User: What surface does this nanobody cover on Rpo4, an RNA polymerase subunit from a Thermoprotei archaeon?

Target: MSKVVKQKNLTLAEVVEILEEIRKKRELTSIETYTFDYAKKFSKTNAENARKAVEELVKLGLPDNIAVQLVNIMPEDEDEIRALLAPYMRALTSNQIKGILEILGKYKAEPEG

Starting nanobody: QVQLQESGGGLVQPGGSLRLSCAASGSTSGISTMGWYRQVPGKERELVATIYKDVPFIFADSARGRFTISRGNAKNTVYLQMNNLKPEDTAVYYCWSILRDDPSDDTWGQGTQVTVSS

Backbone model:
Amino acid sequence: MSKVVKQKNLTLAEVVEILEEIRKKRELTSIETYTFDYAKKFSKTNAENARKAVEELVKLGLPDNIAVQLVNIMPEDEDEIRALLAPYMRALTSNQIKGILEILGKYKAEPEG
Amino acid sequence: QVQLQESGGGLVQPGGSLRLSCAASGSTSGISTMGWYRQVPGKERELVATIYKDVPFIFADSARGRFTISRGNAKNTVYLQMNNLKPEDTAVYYCWSILRDDPSDDTWGQGTQVTVSS
Repeated sequence: MSKVVKQKNLTLAEVVEILEEIRKKRELTSIETYTFDYAKKFSKTNAENARKAVEELVKLGLPDNIAVQLVNIMPEDEDEIRALLAPYMRALTSNQIKGILEILGKYKAEPEG
Repeated sequence: QVQLQESGGGLVQPGGSLRLSCAASGSTSGISTMGWYRQVPGKERELVATIYKDVPFIFADSARGRFTISRGNAKNTVYLQMNNLKPEDTAVYYCWSILRDDPSDDTWGQGTQVTVSS
């Protein structure tokens, strides 16, 4: 509803957080339930870590929508990074890709990891 | 907490070079990313380059091939080497860093003037 901030794409982890808070107050609708189940199934981290990861990638210089995509997917290898970034960035070096992977890895959730 | 000190700015002729330095002091163990922004009076700051550990990223298109960002000898010092300078590179250059494990907690230097006279 009325958050002053109207901007950014939400990560799947943030969708989980929002819907968990709503669920404490009322039952979710059918659409909300499908969204919640999807976001829980595919999210690779928690909401706090997702927010930090997106912010760090944006501050590195990546566009917000790309940072959100990276955090939702949590790619693990060079080919995945190149495929995700190809429309938006020119050829990245292997060292640059390793840096992005290290940032993402910093915020990947355990449990056991 | 963390303080950033820029140096190396000055007046240079077109085609010349400058090397900007940024030294971080204080509680620096958590710094992950450092970088440089520049600002022309009356305009918003623009990202020039960042460095994650020793890995540089250059973002201003006009800076590609002319500027290099690097990190000093295992220290929290970052350099911006600017070659073949042009009048449009005239700006205040700000060092910037992310503190600790909280990327929303960043620090800015006070800036160093770079002037490229035509």

Advisor: It covers mainly two helical stretches of the target, around K52 to L60 and N95 to I103, using CDR2 and CDR3. Numbering runs sequentially along each chain, not by an antibody scheme. All structures and binding effects here come from computation, not experiment. Each candidate makes replacements in the binder and is compared with the parent, the best design so far.

User: Quick check on T33R with P56S: gain, loss, or wash?

Advisor: A large predicted loss, with no reliable pose. T33 in CDR1 only grazes target E56 and L60, while the backbone of P56 in CDR2 hydrogen-bonds to target Q96. Arginine may crowd the interface, or serine may loosen the loop.

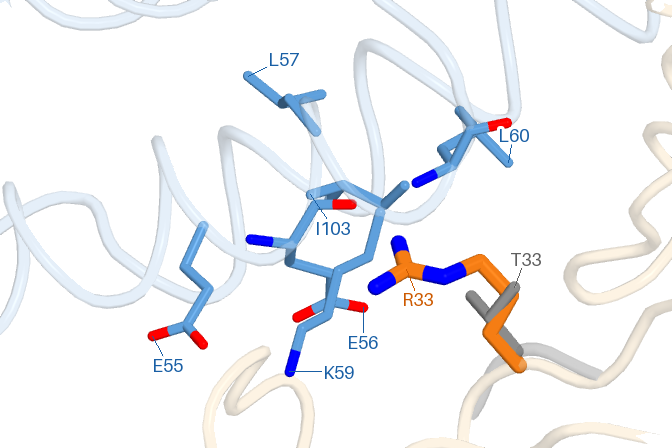
T33R overlaid on the parent's pose near target E56 and L60, with the old side chain gray, the new orange and the target blue. Dashes in these pictures mark polar contacts in a single prediction; the text follows the consensus of the predictions, so the two can differ.

User: Suppose someone swaps in V55T and F59Y. Is that an upgrade?

Advisor: No, a steep predicted downgrade, without a dependable pose. In CDR2, V55 rests against target N95 and Q96, and F59 against target L60 and G61. Both replacements add a hydroxyl, which may be costly to bury.

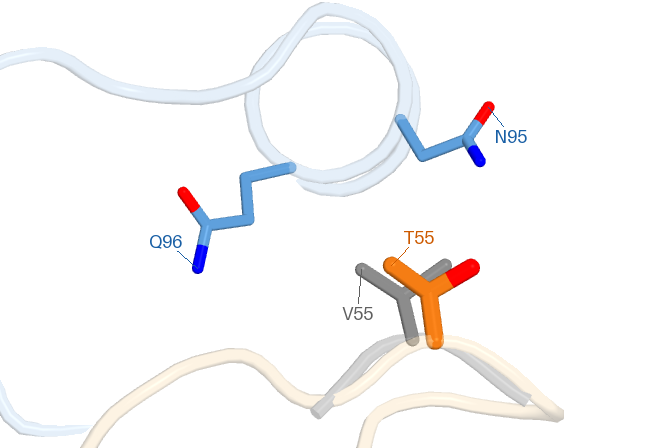
V55T overlaid beside target N95 and Q96.

User: Characterise the outcome of F57Y with F59V.

Advisor: Severely impaired predicted binding, with no settled placement. F57 in CDR2 lies against target L60, Q96 and I100. A hydroxyl may suit that largely greasy patch poorly, or valine may cover too little at binder position 59.

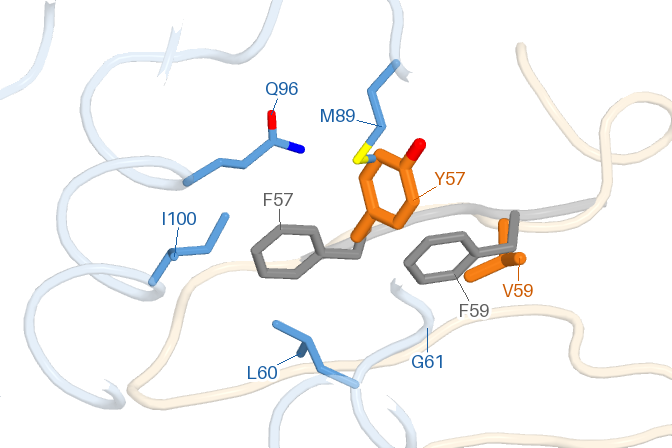
F57Y and F59V overlaid near target L60, G61 and I100.

User: T50N with P56G: gain, loss, or wash?

Advisor: A heavy predicted loss, and the pose is uncertain. T50 in CDR2 both touches target L60 and hydrogen-bonds to its backbone. Asparagine may not manage both jobs, and glycine removes proline's rigidity.

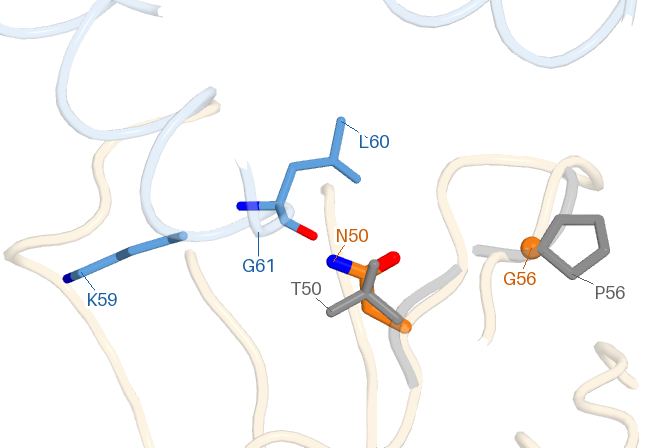
T50N and P56G overlaid near target K59, L60 and G61.

User: Would P56Y with F59L be an upgrade?

Advisor: No, a major modelled downgrade, with no credible pose. Tyrosine may disturb the backbone geometry that reaches target Q96, while leucine removes the flat ring beside target L60 and G61.

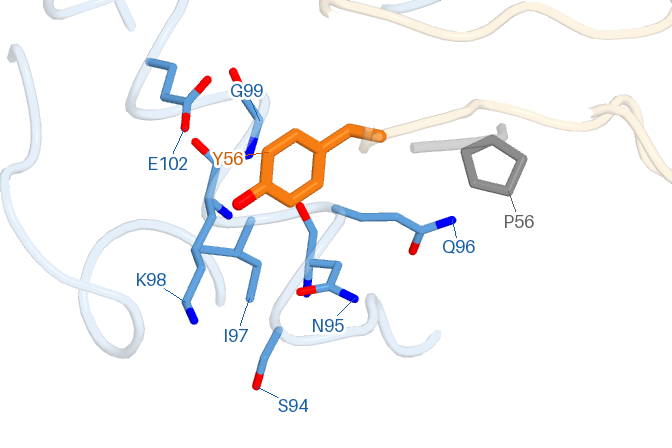
P56Y overlaid near target N95, Q96 and G99.

User: How do T50S and P56S fare?

Advisor: Predicted binding is badly impaired, and no clear pose emerges. Serine keeps T50's hydroxyl but lacks its methyl, possibly weakening contact with target L60. Losing P56 is again a suspect, though it never changes alone.

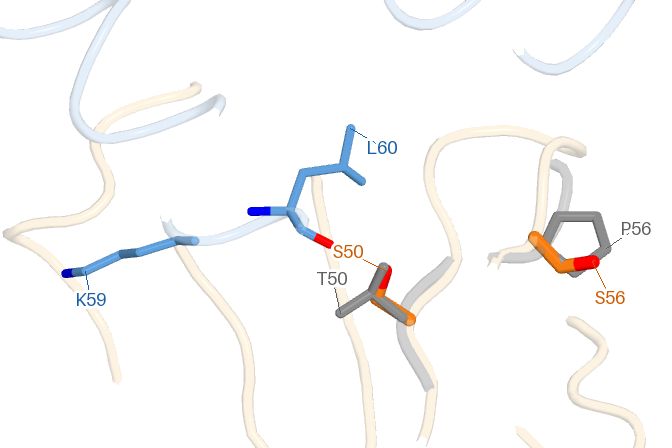
T50S and P56S overlaid near target K59 and L60.

User: Quick check on F57W with S104M?

Advisor: A predicted gain, and this becomes the parent. W57 keeps the contacts with target L60, Q96 and I100 and adds L62 and L92. In CDR3, S104 only brushes target E55 and K59, whereas M104 lies along R51, K52 and E55, whose side chains offer carbon stems to pack against. Either replacement could be responsible.

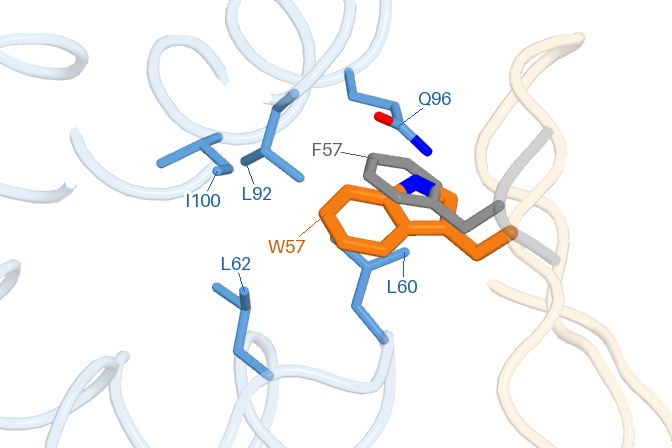
F57W among target L60, L62, L92, Q96 and I100.

User: Suppose T50Y and D106E go in next. An upgrade?

Advisor: No, a sharp predicted downgrade, with no trustworthy pose. Tyrosine may be too large for T50's place against target L60. D106 in CDR3 forms a salt bridge with target K59, which the longer glutamate might misalign.

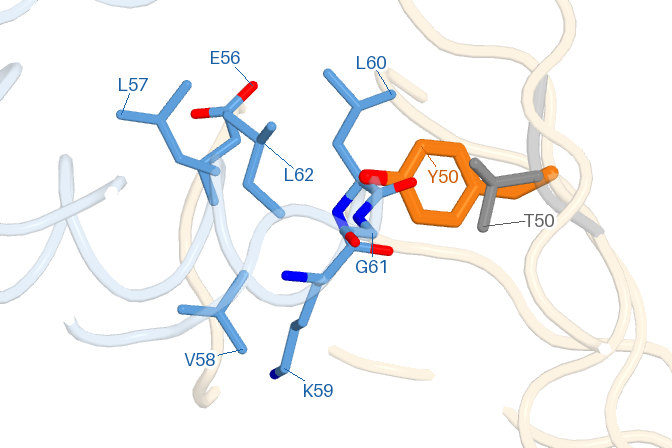
T50Y overlaid near target K59, L60 and G61.

User: Characterise G30S with V55I.

Advisor: Predicted binding is essentially unchanged, so the parent stays. Position 30 in CDR1 makes no lasting contact either way, and I55 meets target N95 and Q96 as valine does. Binder D101 gains a backbone hydrogen bond to target K52, without evident benefit.

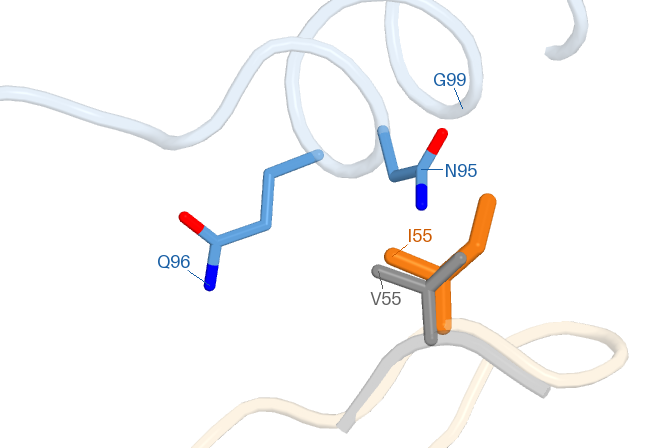
V55I beside target N95, Q96 and G99.

User: W57F with F59I: gain, loss, or wash?

Advisor: A predicted gain, giving a new parent that retains M104. The contacts do not explain it. F57 touches only target L60 and Q96, and I59 only G61. Hydrogen bonds from binder S32 to target E56 and from binder R100's backbone to target K106 also disappear.

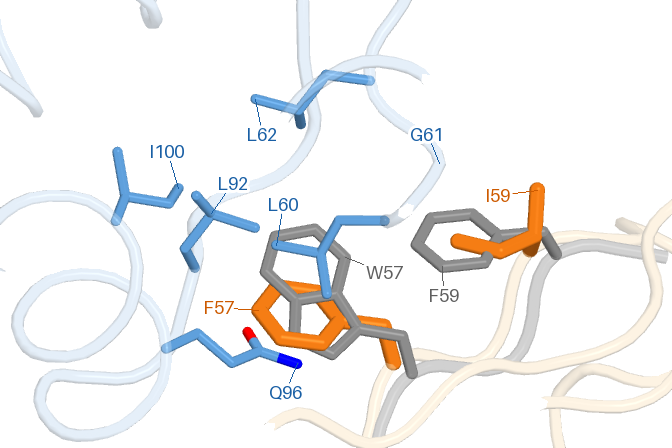
W57F and F59I near target L60, G61, L92 and Q96.

User: Would M104R with D106E improve on that?

Advisor: No, predicted binding drops steeply and the pose becomes unreliable. Arginine brings positive charge where methionine lies against target R51 and K52, so repulsion is plausible. Glutamate may also upset the bridge to target K59.

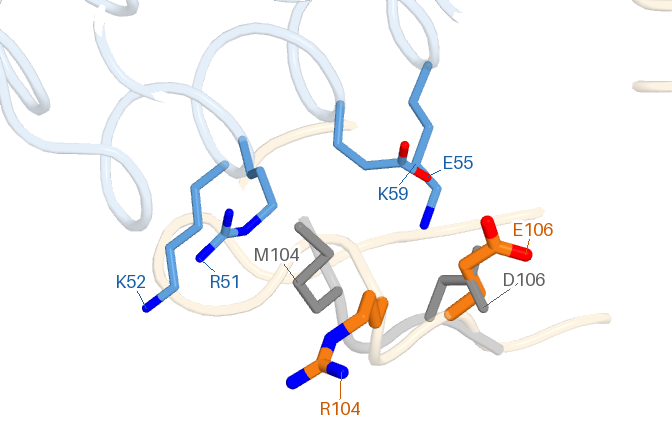
M104R and D106E overlaid near target R51, K52, E55 and K59.

User: What is the outcome of F57W with D101E?

Advisor: About the same predicted binding, so neither is kept. W57 regains target L62, L92 and I100, and the hydrogen bonds from binder S32 and R100 return. In CDR3, D101 skims target K106 and Y107, whereas E101 makes a backbone hydrogen bond to target K52. More contacts need not mean a better design.

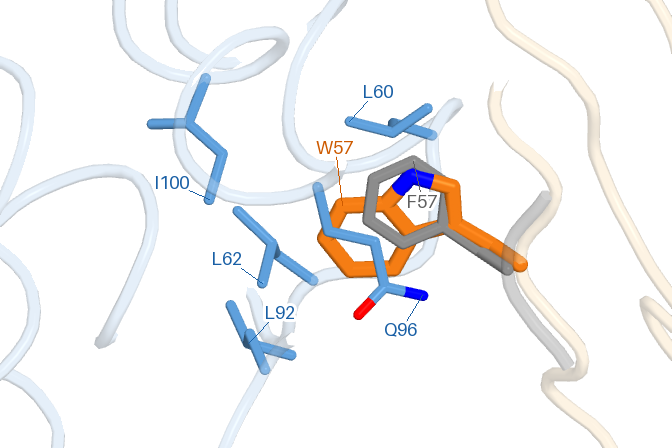
F57W beside target L60, L62, L92 and I100.

User: Quick check on I98L with M104S?

Advisor: A large predicted loss, with no firm pose. I98 in CDR3 leans on target K59, and leucine's different branching may fit less well. Serine probably gives up methionine's packing along target R51, K52 and E55, although the starting design holds a pose with it.

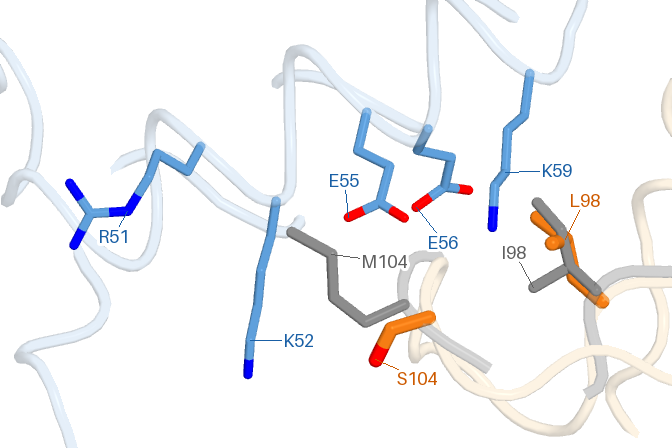
M104S and I98L near target R51, K52, E55 and K59.

User: Suppose V55A and D101W go in. Any upgrade?

Advisor: No, a severe predicted downgrade, leaving the placement unresolved. Alanine may be too short to cover target N95 and Q96, and tryptophan adds considerable bulk where D101 makes only glancing contact.

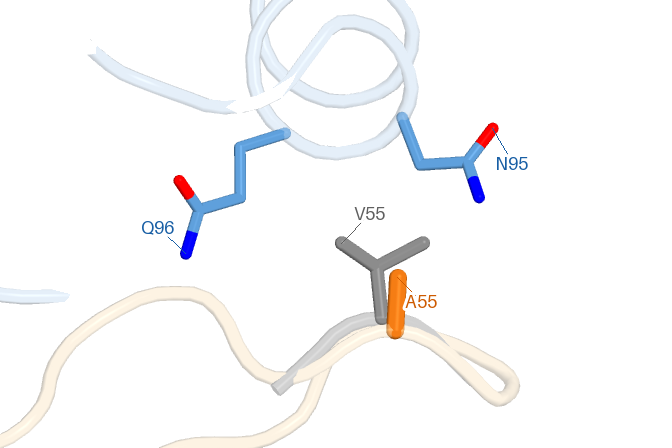
V55A overlaid next to target N95 and Q96.

User: Characterise W96D with D106Y.

Advisor: Impaired predicted binding, though a pose survives. These CDR3 positions trade roles around target K59: D96 forms a salt bridge where tryptophan packs in the parent, and Y106 packs in place of aspartate's bridge. Where the ring and charge sit seems to matter.

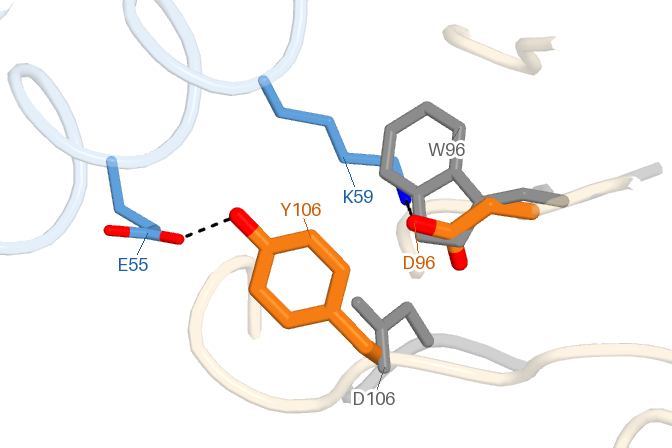
D106Y and W96D near target E55 and K59.

User: Y52R with I59F: gain, loss, or wash?

Advisor: A big predicted loss, with no convincing pose. Y52 in CDR2 covers target G99, E102 and I103 and hydrogen-bonds to E102. Arginine lacks its ring and is the likelier cause, since earlier parents tolerate F59.

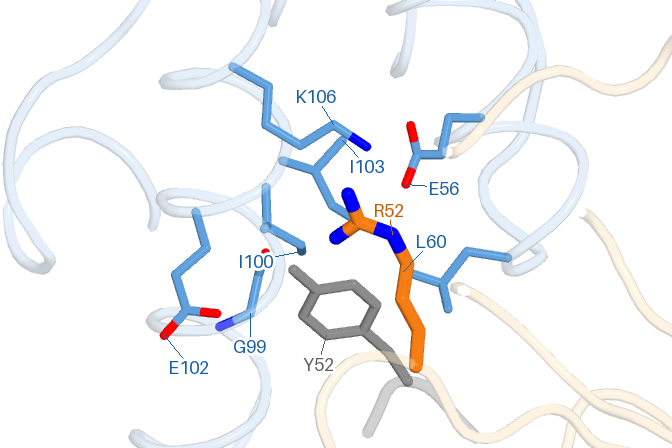
Y52R overlaid near target G99, E102 and I103.

User: Would T50W with F57Q be an upgrade?

Advisor: No, a drastic predicted downgrade, and the pose is in doubt. Tryptophan removes the threonine hydroxyl beside target L60 and may crowd it, while glutamine puts a polar group where F57 covers that leucine.

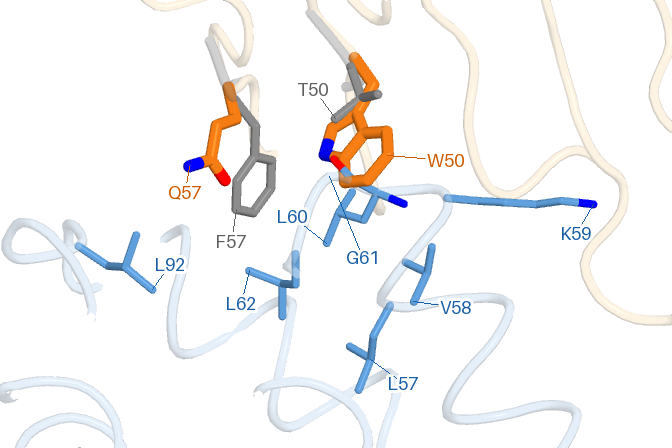
T50W and F57Q overlaid around target L60, G61 and L62.

User: How does V55L with M104R come out?

Advisor: Predicted binding is greatly impaired, with no assured pose. Leucine lacks the branch near the backbone that valine and isoleucine share, perhaps fitting target N95 and Q96 poorly. Arginine again risks repulsion from target R51 and K52.

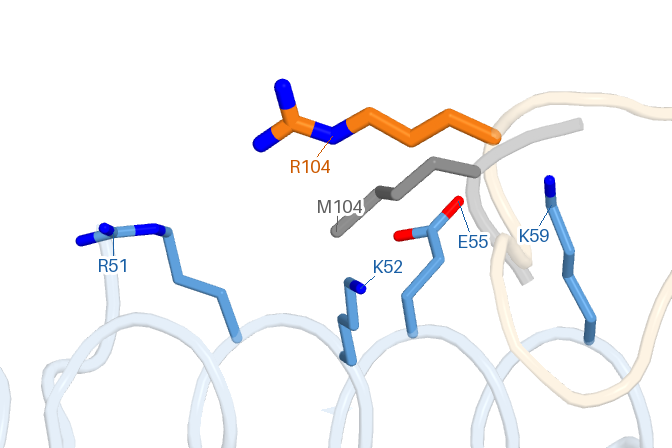
M104R overlaid beside target R51, K52 and E55.

User: Quick check on Y52H with P103E?

Advisor: A large predicted loss, without a reliable pose. Histidine may fall short of target E102. P103 in CDR3 nestles against target K52, E55 and E56, with a backbone hydrogen bond to K59, so glutamate could both loosen the loop and repel the two acids.

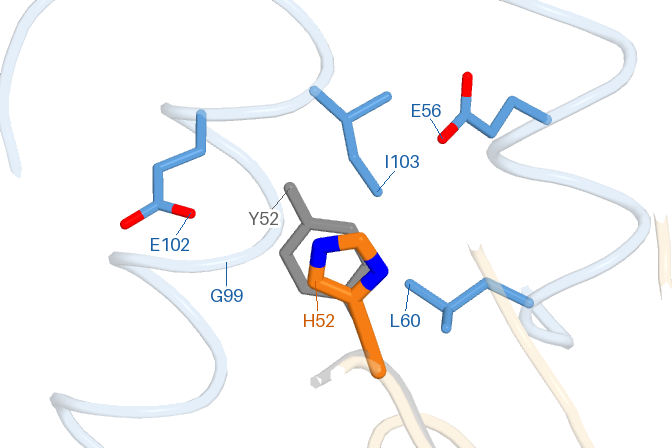
Y52H overlaid near target G99, E102 and I103.

User: Which design is best overall, and what does this target want?

Advisor: The best carries F59I and S104M. It is predicted to bind far better than the start, with a confidently modelled interface.

Final nanobody: QVQLQESGGGLVQPGGSLRLSCAASGSTSGISTMGWYRQVPGKERELVATIYKDVPFIIADSARGRFTISRGNAKNTVYLQMNNLKPEDTAVYYCWSILRDDPMDDTWGQGTQVTVSS

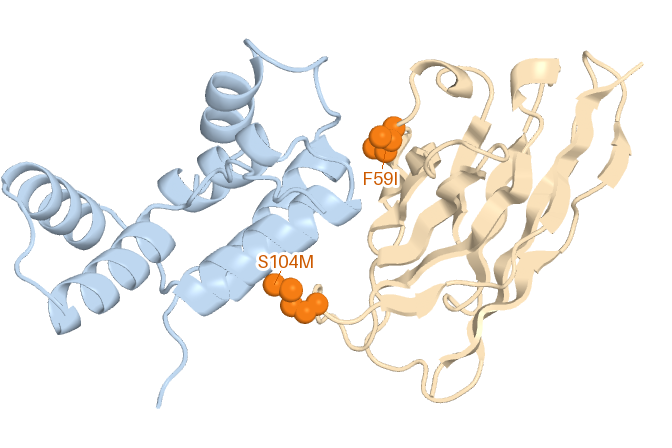
The final complex, with the target pale blue, the binder pale orange and the side chains that differ from the start as orange spheres.

In CDR2, the predictions favor small, hydroxyl-bearing T50 and an aromatic F57 or W57 against target L60, with hydrophobic I59 beside target G61. They favor valine or isoleucine at binder position 55 and rigid P56 by target Q96. Y52 hydrogen-bonds to target E102, and binder K53, never varied, forms a salt bridge with it.

In CDR3, they favor W96 and I98 packed around target K59, short acidic D106 bridging to it, and P103 and flexible, uncharged M104 along that helix.

They disfavor candidates that replace T50, Y52 or either interface proline, add polarity at binder position 57, put arginine at 104, or exchange the ring and charge around target K59. Because every replacement comes paired with another, these individual preferences remain inferences.